The target was a DUF4410 domain-containing protein from Phycisphaerae.

Target sequence: MRFERWVGGLLICVGLNACTLERTVLRDSASSTYWRAADELDFWDDLALRPVTTNSDALHGLLGLAGEEASTEAYDLRLAAARERGWISTDDELLRNESATVGMIAVAVCDILGVQGGLSMRVLGPSPRYCTKELVFRELIPPRTENQSLSGLEFIDLVSRMEDELRRQSAGAAEPREETES

Starting minibinder sequence: MKTLKEIIEEYGPGAEKEIEASNGNTYDAQIDEDGDLWVKNLDEPDSFNSILYFSLEVHEIIQELYFNEDGEPKEDDEELQILADVLEALS

The two are predicted to dock like this:
């Protein structure tokens, strides 16, 4: 009985620590150097070497996929565009070189891919938690919670899978009908 | 009539059941480790939007907004009917 009481105390402390948000801040972002349309290949090559995807880099990649103007040096314009699309709350302060949360990325992904969800979408809207679970369930990202981050390579893998899905959606929309004889 | 919360808590994490909905489609209802409900249309498995997600987190709000005291949907809506059919099958 003494052993179980001791273990119980430890579990309480671990539970409290598990609620702490972890954030990484890099010295710079790939999109600080490689923001022009002509720099696209260099952007992805640089991002692939990074331990985390920053807010600046995530928004650069995601706005490009959304068909928005992504070729801007001004992080404030990326942030404004993301707020306009509802990817981030107007109250959130997203520092350019801070690691992007999976939750913010997932909200953007659900918007871009047209994830409708169910009644939870009607109540929660495109919440960070809900969208993260959609991405994990659909195997678009590895198992993550909304407050974690993605490495540069993990974000590139996500973008690749998004491009495949967007291509599949376009092919499905143009799916050939059986032609009837005239 | 059991609530969405009661059904999910009783059925448990990792539970999975195949049900036939009133719309004639067959669905796979799955409860994940968080107690959230996923409903996949087995008749359209390749459609990107063939999966419906119902969060336990907002179960009371869903019950209040969309269901009568009798447990029937307040609106004529396909997703509401699918959820009602799943809840009945799990009850």
């Amino acid at each position: 009985m003494r052993f179980e009481r001791w273990v119980g105390g430890l579990l309480i402390c671990v539970g409290l620590n598990a609620c702490t948000l972890e954030r990484t801040v890099l010295r710079d972002s790939a999109s600080s150097t490689y923001w022009r349309a002509a720099d696209e290949l260099d952007f992805w090559d640089d991002l692939a070497l990074r331990p985390v995807t920053t807010n600046s880099d995530a928004l650069h990649g995601l706005l490009g996929l959304a068909g928005e103007e992504a070729s801007t040096e001004a992080y404030d314009l990326r942030l404004a565009a993301a707020r306009e699309r509802g990817w981030i709350s107007t109250d959130d302060e997203l520092l350019r070189n801070e690691s992007a949360t999976v939750g913010m990325i997932a909200v953007a992904v659900c918007d871009i891919l047209g994830v409708q969800g169910g009644l939870s979408m009607r109540v929660l809207g495109p919440s960070p938690r809900y969208c993260t679970k959609e991405l994990v369930f659909r195997e678009l990202i590895p198992p993550r919670t909304e407050n974690q981050s993605l490495s540069g390579l993990e974000f590139i893998d996500l973008v690749s899978r998004m491009e495949d899905e967007l291509r599949r959606q376009s092919a499905g929309a143009a799916e050939p009908r059986e032609e009837t004889e005239s | 009539m059991k609530t969405l919360k009661e059904i999910i808590e009783e059925y448990g994490p990792g539970a999975e059941k195949e049900i036939e909905a009133s719309n004639g489609n067959t669905y796979d209802a799955q409860i994940d480790e968080d107690g959230d409900l996923w409903v996949k249309n087995l008749d359209e498995p390749d459609s990107f939007n063939s999966i419906l997600y119902f969060s336990l987190e907002v179960h009371e709000i869903i019950q209040e907004l969309y269901f009568n005291e009798d447990g029937e949907p307040k609106e004529d809506d396909e997703e509401l009917q699918i959820l009602a059919d799943v809840l009945e099958a799990l009850s």

All structures were computed, and every statement about binding is a prediction drawn from a modelled interface rather than a measurement.

Introducing F48I and E79Q into the starting binder was predicted to raise binding. At loop position 48, isoleucine lost target L113 but still packed against V115 and E165. In helix 3, glutamine exchanged a salt bridge to target R122 for contact with L119. Neither replacement could be credited separately, and both passed into the new incumbent.

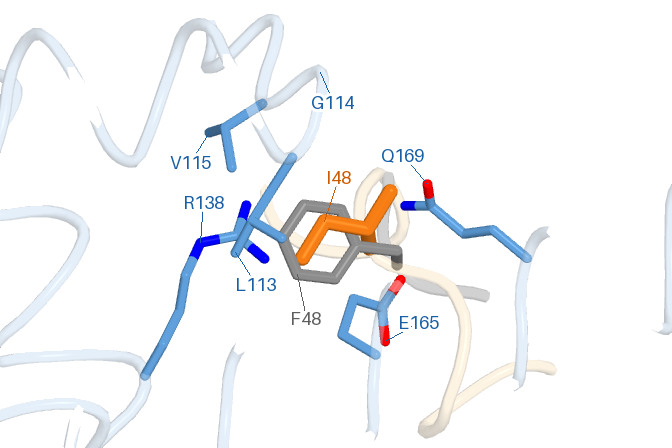
F48I beside target L113, V115, R138 and E165, with the old side chain gray, the new one orange and target residues blue. The close-ups each come from a single predicted structure, whose polar contacts are dashed; the text goes by what most predictions agree on, which may be fewer bonds.

Swapped into the incumbent, I48F, E57D and Q79D impaired modelled binding. Phenylalanine regained target L113, D79 restored the salt bridge to target R122, and D57 kept the partners of the original glutamate. Binder F54, however, lost target L119, and S55 lost its hydrogen bond to target Y130. These losses may have outweighed the recovered contacts, and the variant was dropped.

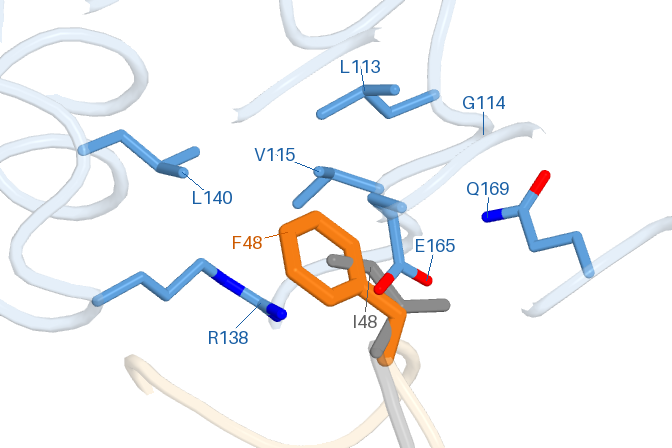
I48F with target L113, V115, R138 and E165.

Together, D34E, K40L and L52K amounted to a predicted loss for binding, so the incumbent stood. The longer acid at loop position 34 preserved the salt bridge to target K133. On the strands, L40 no longer held target F137 and K52 only grazed target G118, suggesting that reduced packing contributed.

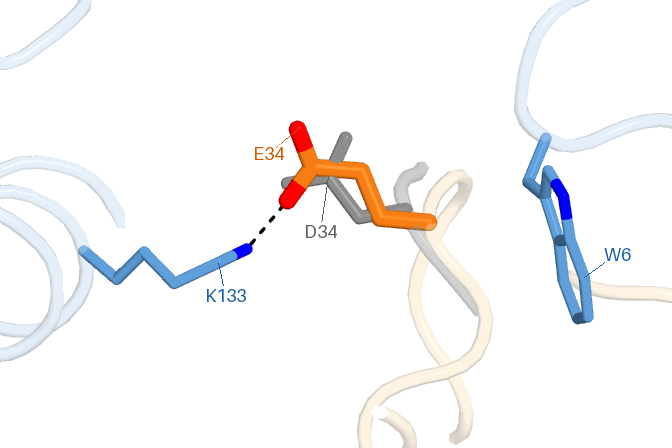
D34E near target W6 and K133, with the old binder superimposed on the new pose.

In the calculations, L52M alone appeared neutral and was not retained. Leucine in strand 4 had rested against target G118, whereas methionine scarcely reached G117 or G118. That packing therefore seemed dispensable.

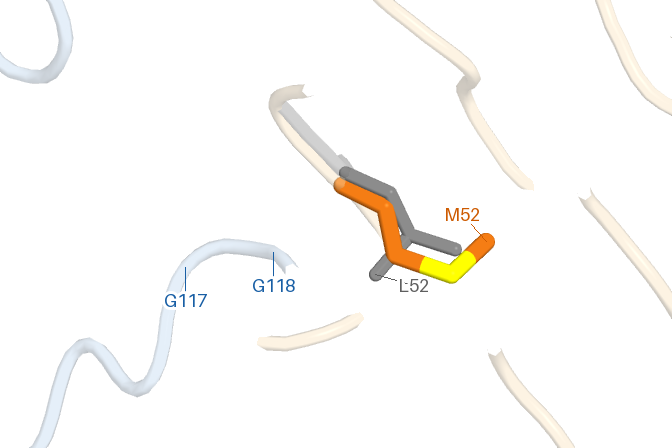
L52M beside target G117 and G118.

Introducing I48E, N49D and L80Y was predicted to lower binding sharply, and all were discarded. No reliable bound arrangement emerged, so the new contacts were unknown. Plausibly, acids suited neither the packing of binder I48 against target V115 and the acidic E165 nor the hydrogen bonds from N49 to the target backbone. Tyrosine may also have fitted poorly where L80 had met target L119.

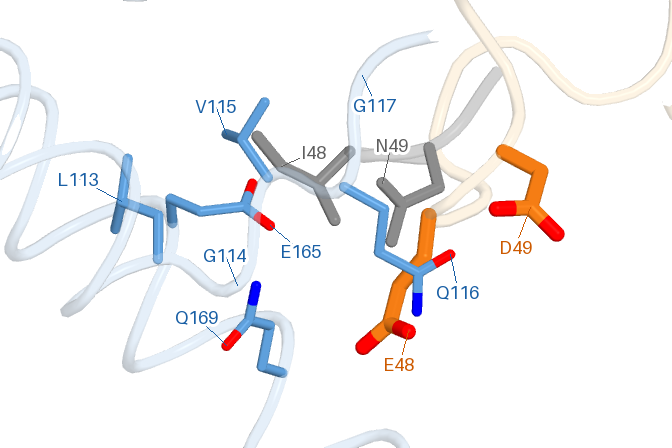
I48E and N49D laid onto the earlier design's pose, near target G114, V115, Q116 and E165.

Placed in the incumbent, V58A and I61L boosted computed binding and were carried forward. Both lay in helix 2, where the smaller alanine still contacted target S120 and L124, while leucine packed against target V123, which isoleucine had only brushed. The pair may have seated the helix better on this hydrophobic surface.

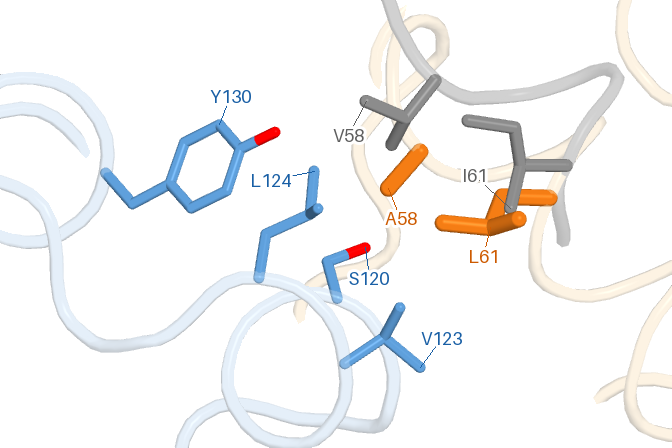
V58A and I61L with target S120, V123 and L124.

The combination of W38N, N49T and S55T represented a large predicted loss and was rejected. The variant could not be placed on the target with confidence. In strand 3, W38 had spanned target K133, E134 and F137, a surface that asparagine could hardly cover. The threonines may also have disturbed hydrogen bonds from binder N49 to the target backbone and from S55 to target Y130.

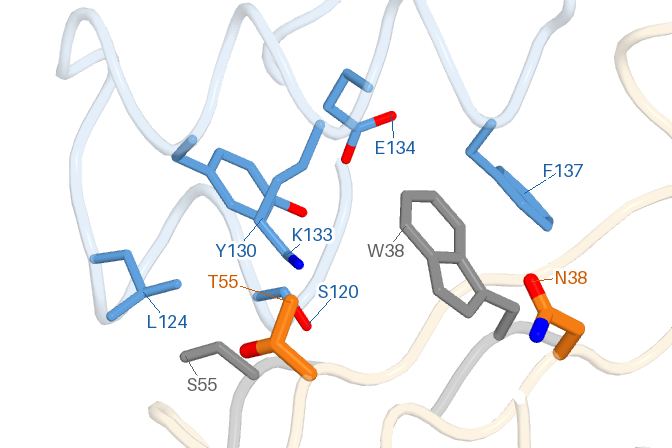
S55T and W38N with target S120, Y130, K133, E134 and F137.

According to the models, F54Y and S55E appeared to compromise binding severely, leaving the incumbent in place. Y54 maintained the packing of strand 4 against target L119. In the adjoining loop, E55 kept the backbone hydrogen bond to target S120 and gained a salt bridge to R129, but gave up serine's hydrogen bond and packing with Y130. The new charge pair was perhaps a poor substitute for that close polar fit.

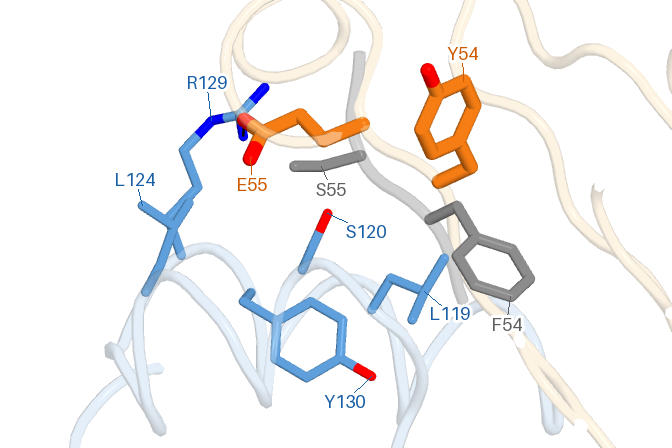
S55E and F54Y with target L119, S120, R129 and Y130.

Introducing D34S and D77N was expected to lower binding greatly, and neither was kept. These loop aspartates had formed salt bridges to target K133 and R122, respectively, which their neutral successors hardly touched. Binder D32 also lost its bridge to target K133, and S55 its hydrogen bond to target Y130. Charge pairing probably mattered at one or both sites.

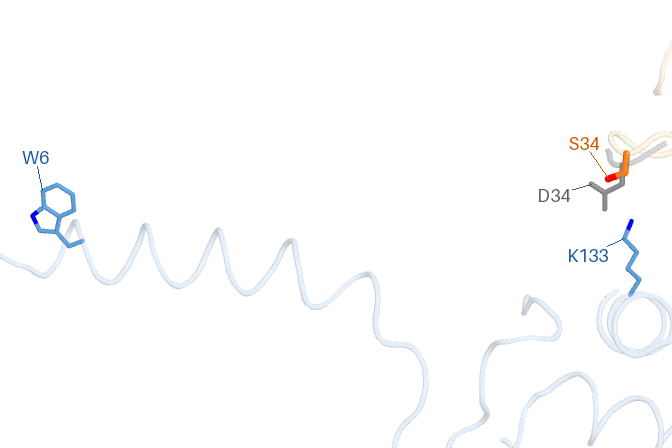
D34S near target W6 and K133.

Substituted into the incumbent, E57L, Q79H and L83S impaired predicted binding and were set aside. Leucine in helix 2 could not reproduce glutamate's salt bridge to target R129 or its hydrogen bond to Y130. In helix 3, histidine lost glutamine's hydrogen bond to the backbone of target L119, while position 83 made little contact in either form. The lost polar interactions offered the likeliest explanation.

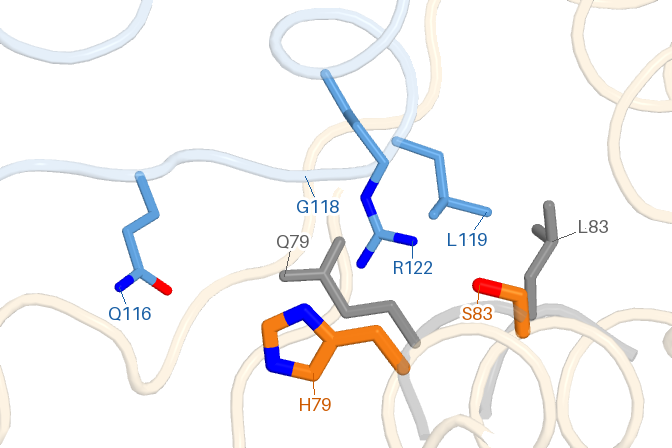
Q79H and L83S with target Q116, G118, L119 and R122.

Taken alone, Y53M was a gain for modelled binding and joined the incumbent. Tyrosine in strand 4 had lain against target Y130, K133 and E134, of which methionine retained only Y130, while binder L52 regained target G118. The contacts did not readily explain the gain, although a flexible side chain may have let the strand settle more comfortably.

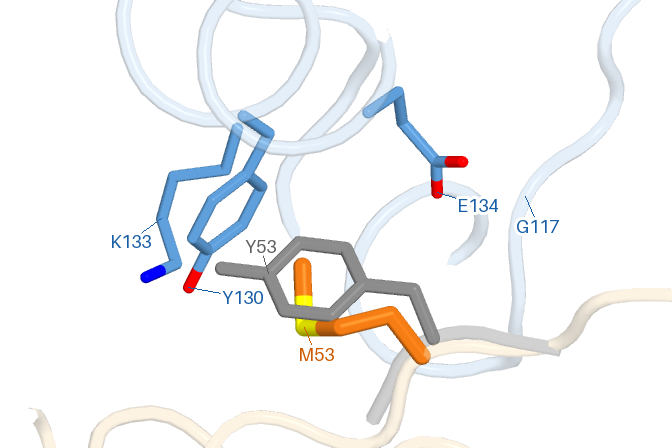
Y53M among target G117, Y130, K133 and E134.

As computed, L65Y, Y66F and L80R appeared to boost binding, and the variant became the incumbent. In helix 2, position 65 stayed against target V123, while F66 extended its contacts from target V123 to L119 and R122. Binder R80 preserved packing with target L119, although it brought a like charge near R122. Elsewhere, M53 gained a main-chain hydrogen bond with target G117, and E57 and L61 reached target L124. Broader packing may have offset any repulsion, but the individual contributions were unresolved.

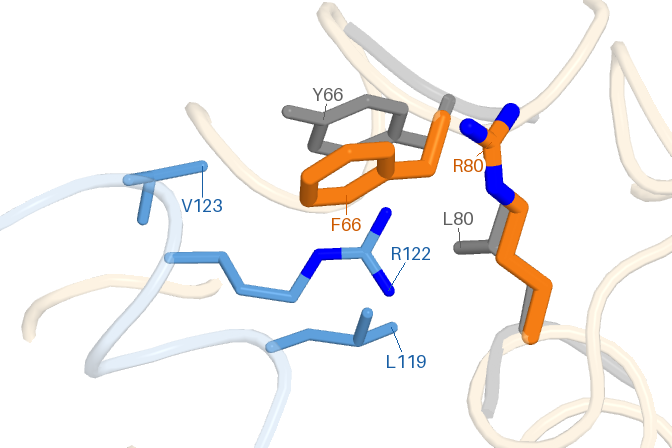
Y66F and L80R with target L119, R122 and V123.

Introducing E57Y, I62L and F66Y into helix 2 was predicted to lower binding markedly, and the incumbent was retained. Y57 had no stable contact where glutamate had engaged target L124, R129 and Y130. L62 added target V123, but Y66 lost target R122. As with E57L, removal of the acid was a plausible, though unisolated, cause.

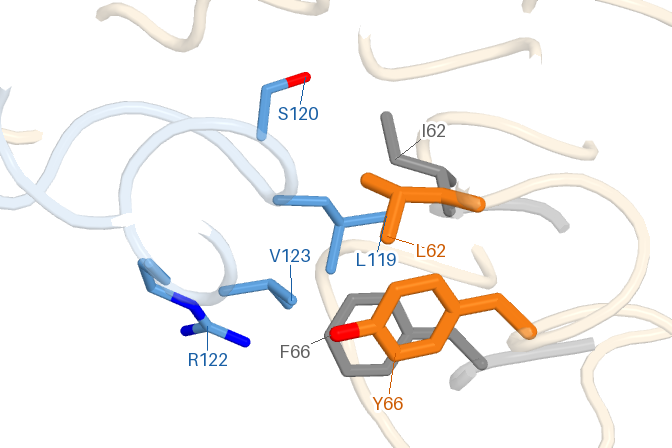
I62L and F66Y with target L119, S120, R122 and V123.

Swapped in by itself, S55Y strongly impaired modelled binding and was not adopted. Tyrosine kept the backbone hydrogen bond to target S120 and still packed against Y130, but its side chain hydrogen-bonded to E134 instead of S120 and Y130. Binder E57 and L61 both lost target L124, suggesting that the bulky ring displaced the neighbouring helix.

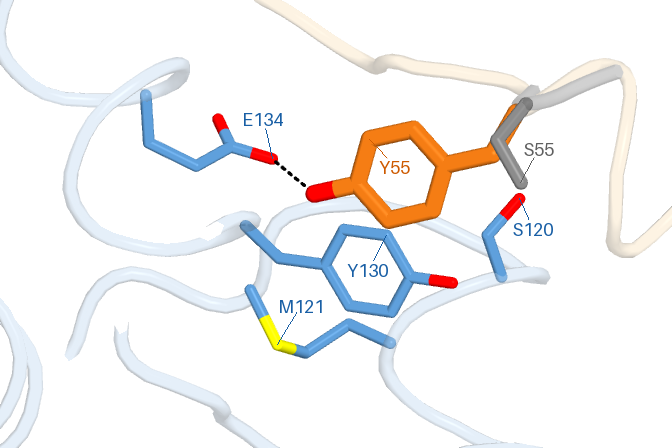
S55Y among target S120, M121, Y130 and E134.

The pairing of I51T and L52F counted as a predicted loss and was not carried forward. In strand 4, threonine kept target F137 but lost isoleucine's packing and backbone hydrogen bond with R138. F52 only skimmed target G117 and G118, and M53 lost its main-chain bond to target G117. Since L52M had weakened the G118 contact without evident cost, position 51 was the stronger suspect, though the bulk of phenylalanine could not be excluded.

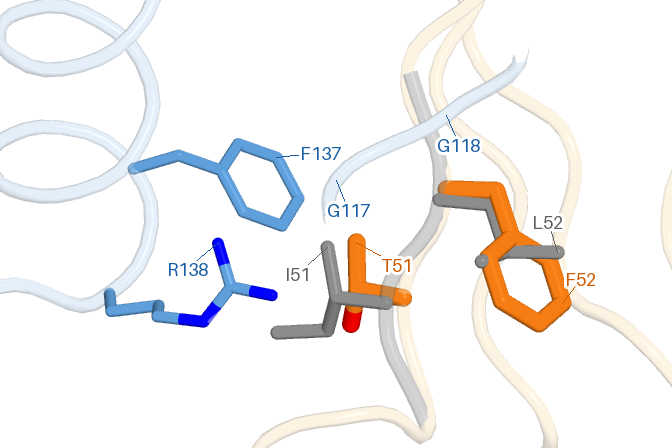
I51T and L52F with target G117, G118, F137 and R138.

The best design overall thus carried F48I, Y53M, V58A, I61L, L65Y, Y66F, E79Q and L80R. It was predicted to bind far better than the starting design, and its interface was modelled with confidence.

Final sequence: MKTLKEIIEEYGPGAEKEIEASNGNTYDAQIDEDGDLWVKNLDEPDSINSILMFSLEAHELIQEYFFNEDGEPKEDDEQRQILADVLEALS

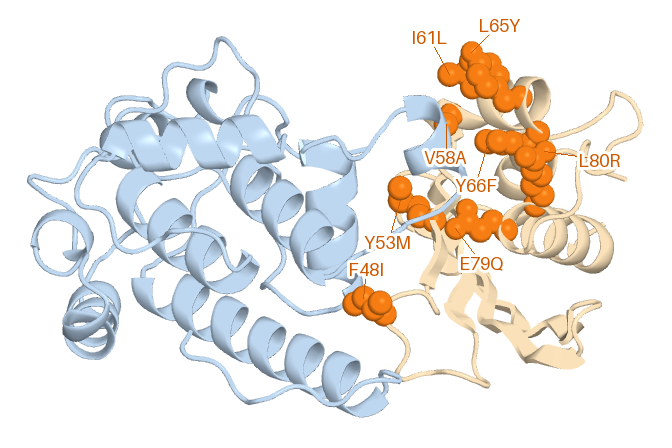
The whole final complex, with the target pale blue, the binder pale orange and side chains that differ from the start as orange spheres.

The predictions favored a binder that covered target L119, V123 and L124 with largely nonpolar side chains, supplied here by F54, A58, L61, I62, Y65 and F66. Around target F137 they favored hydrophobic bulk from W38 and I51, with I48 against target V115 and N49 bonding to the nearby target backbone. Acids complemented the basic residues, with D32, D34 and D36 facing target K133, E57 facing target R129, and D77 facing target R122. Binder position 79 was an exception, since the better variants carried neutral glutamine there.

Most of these preferences were inferred from combined replacements. The most direct evidence supported methionine over tyrosine at binder position 53 and a small, hydrogen-bonding serine at 55, while 52 tolerated methionine. The predictions argued against enlarging S55, removing the acids at 34, 57 and 77, or placing polar side chains at 38, 48 and 51.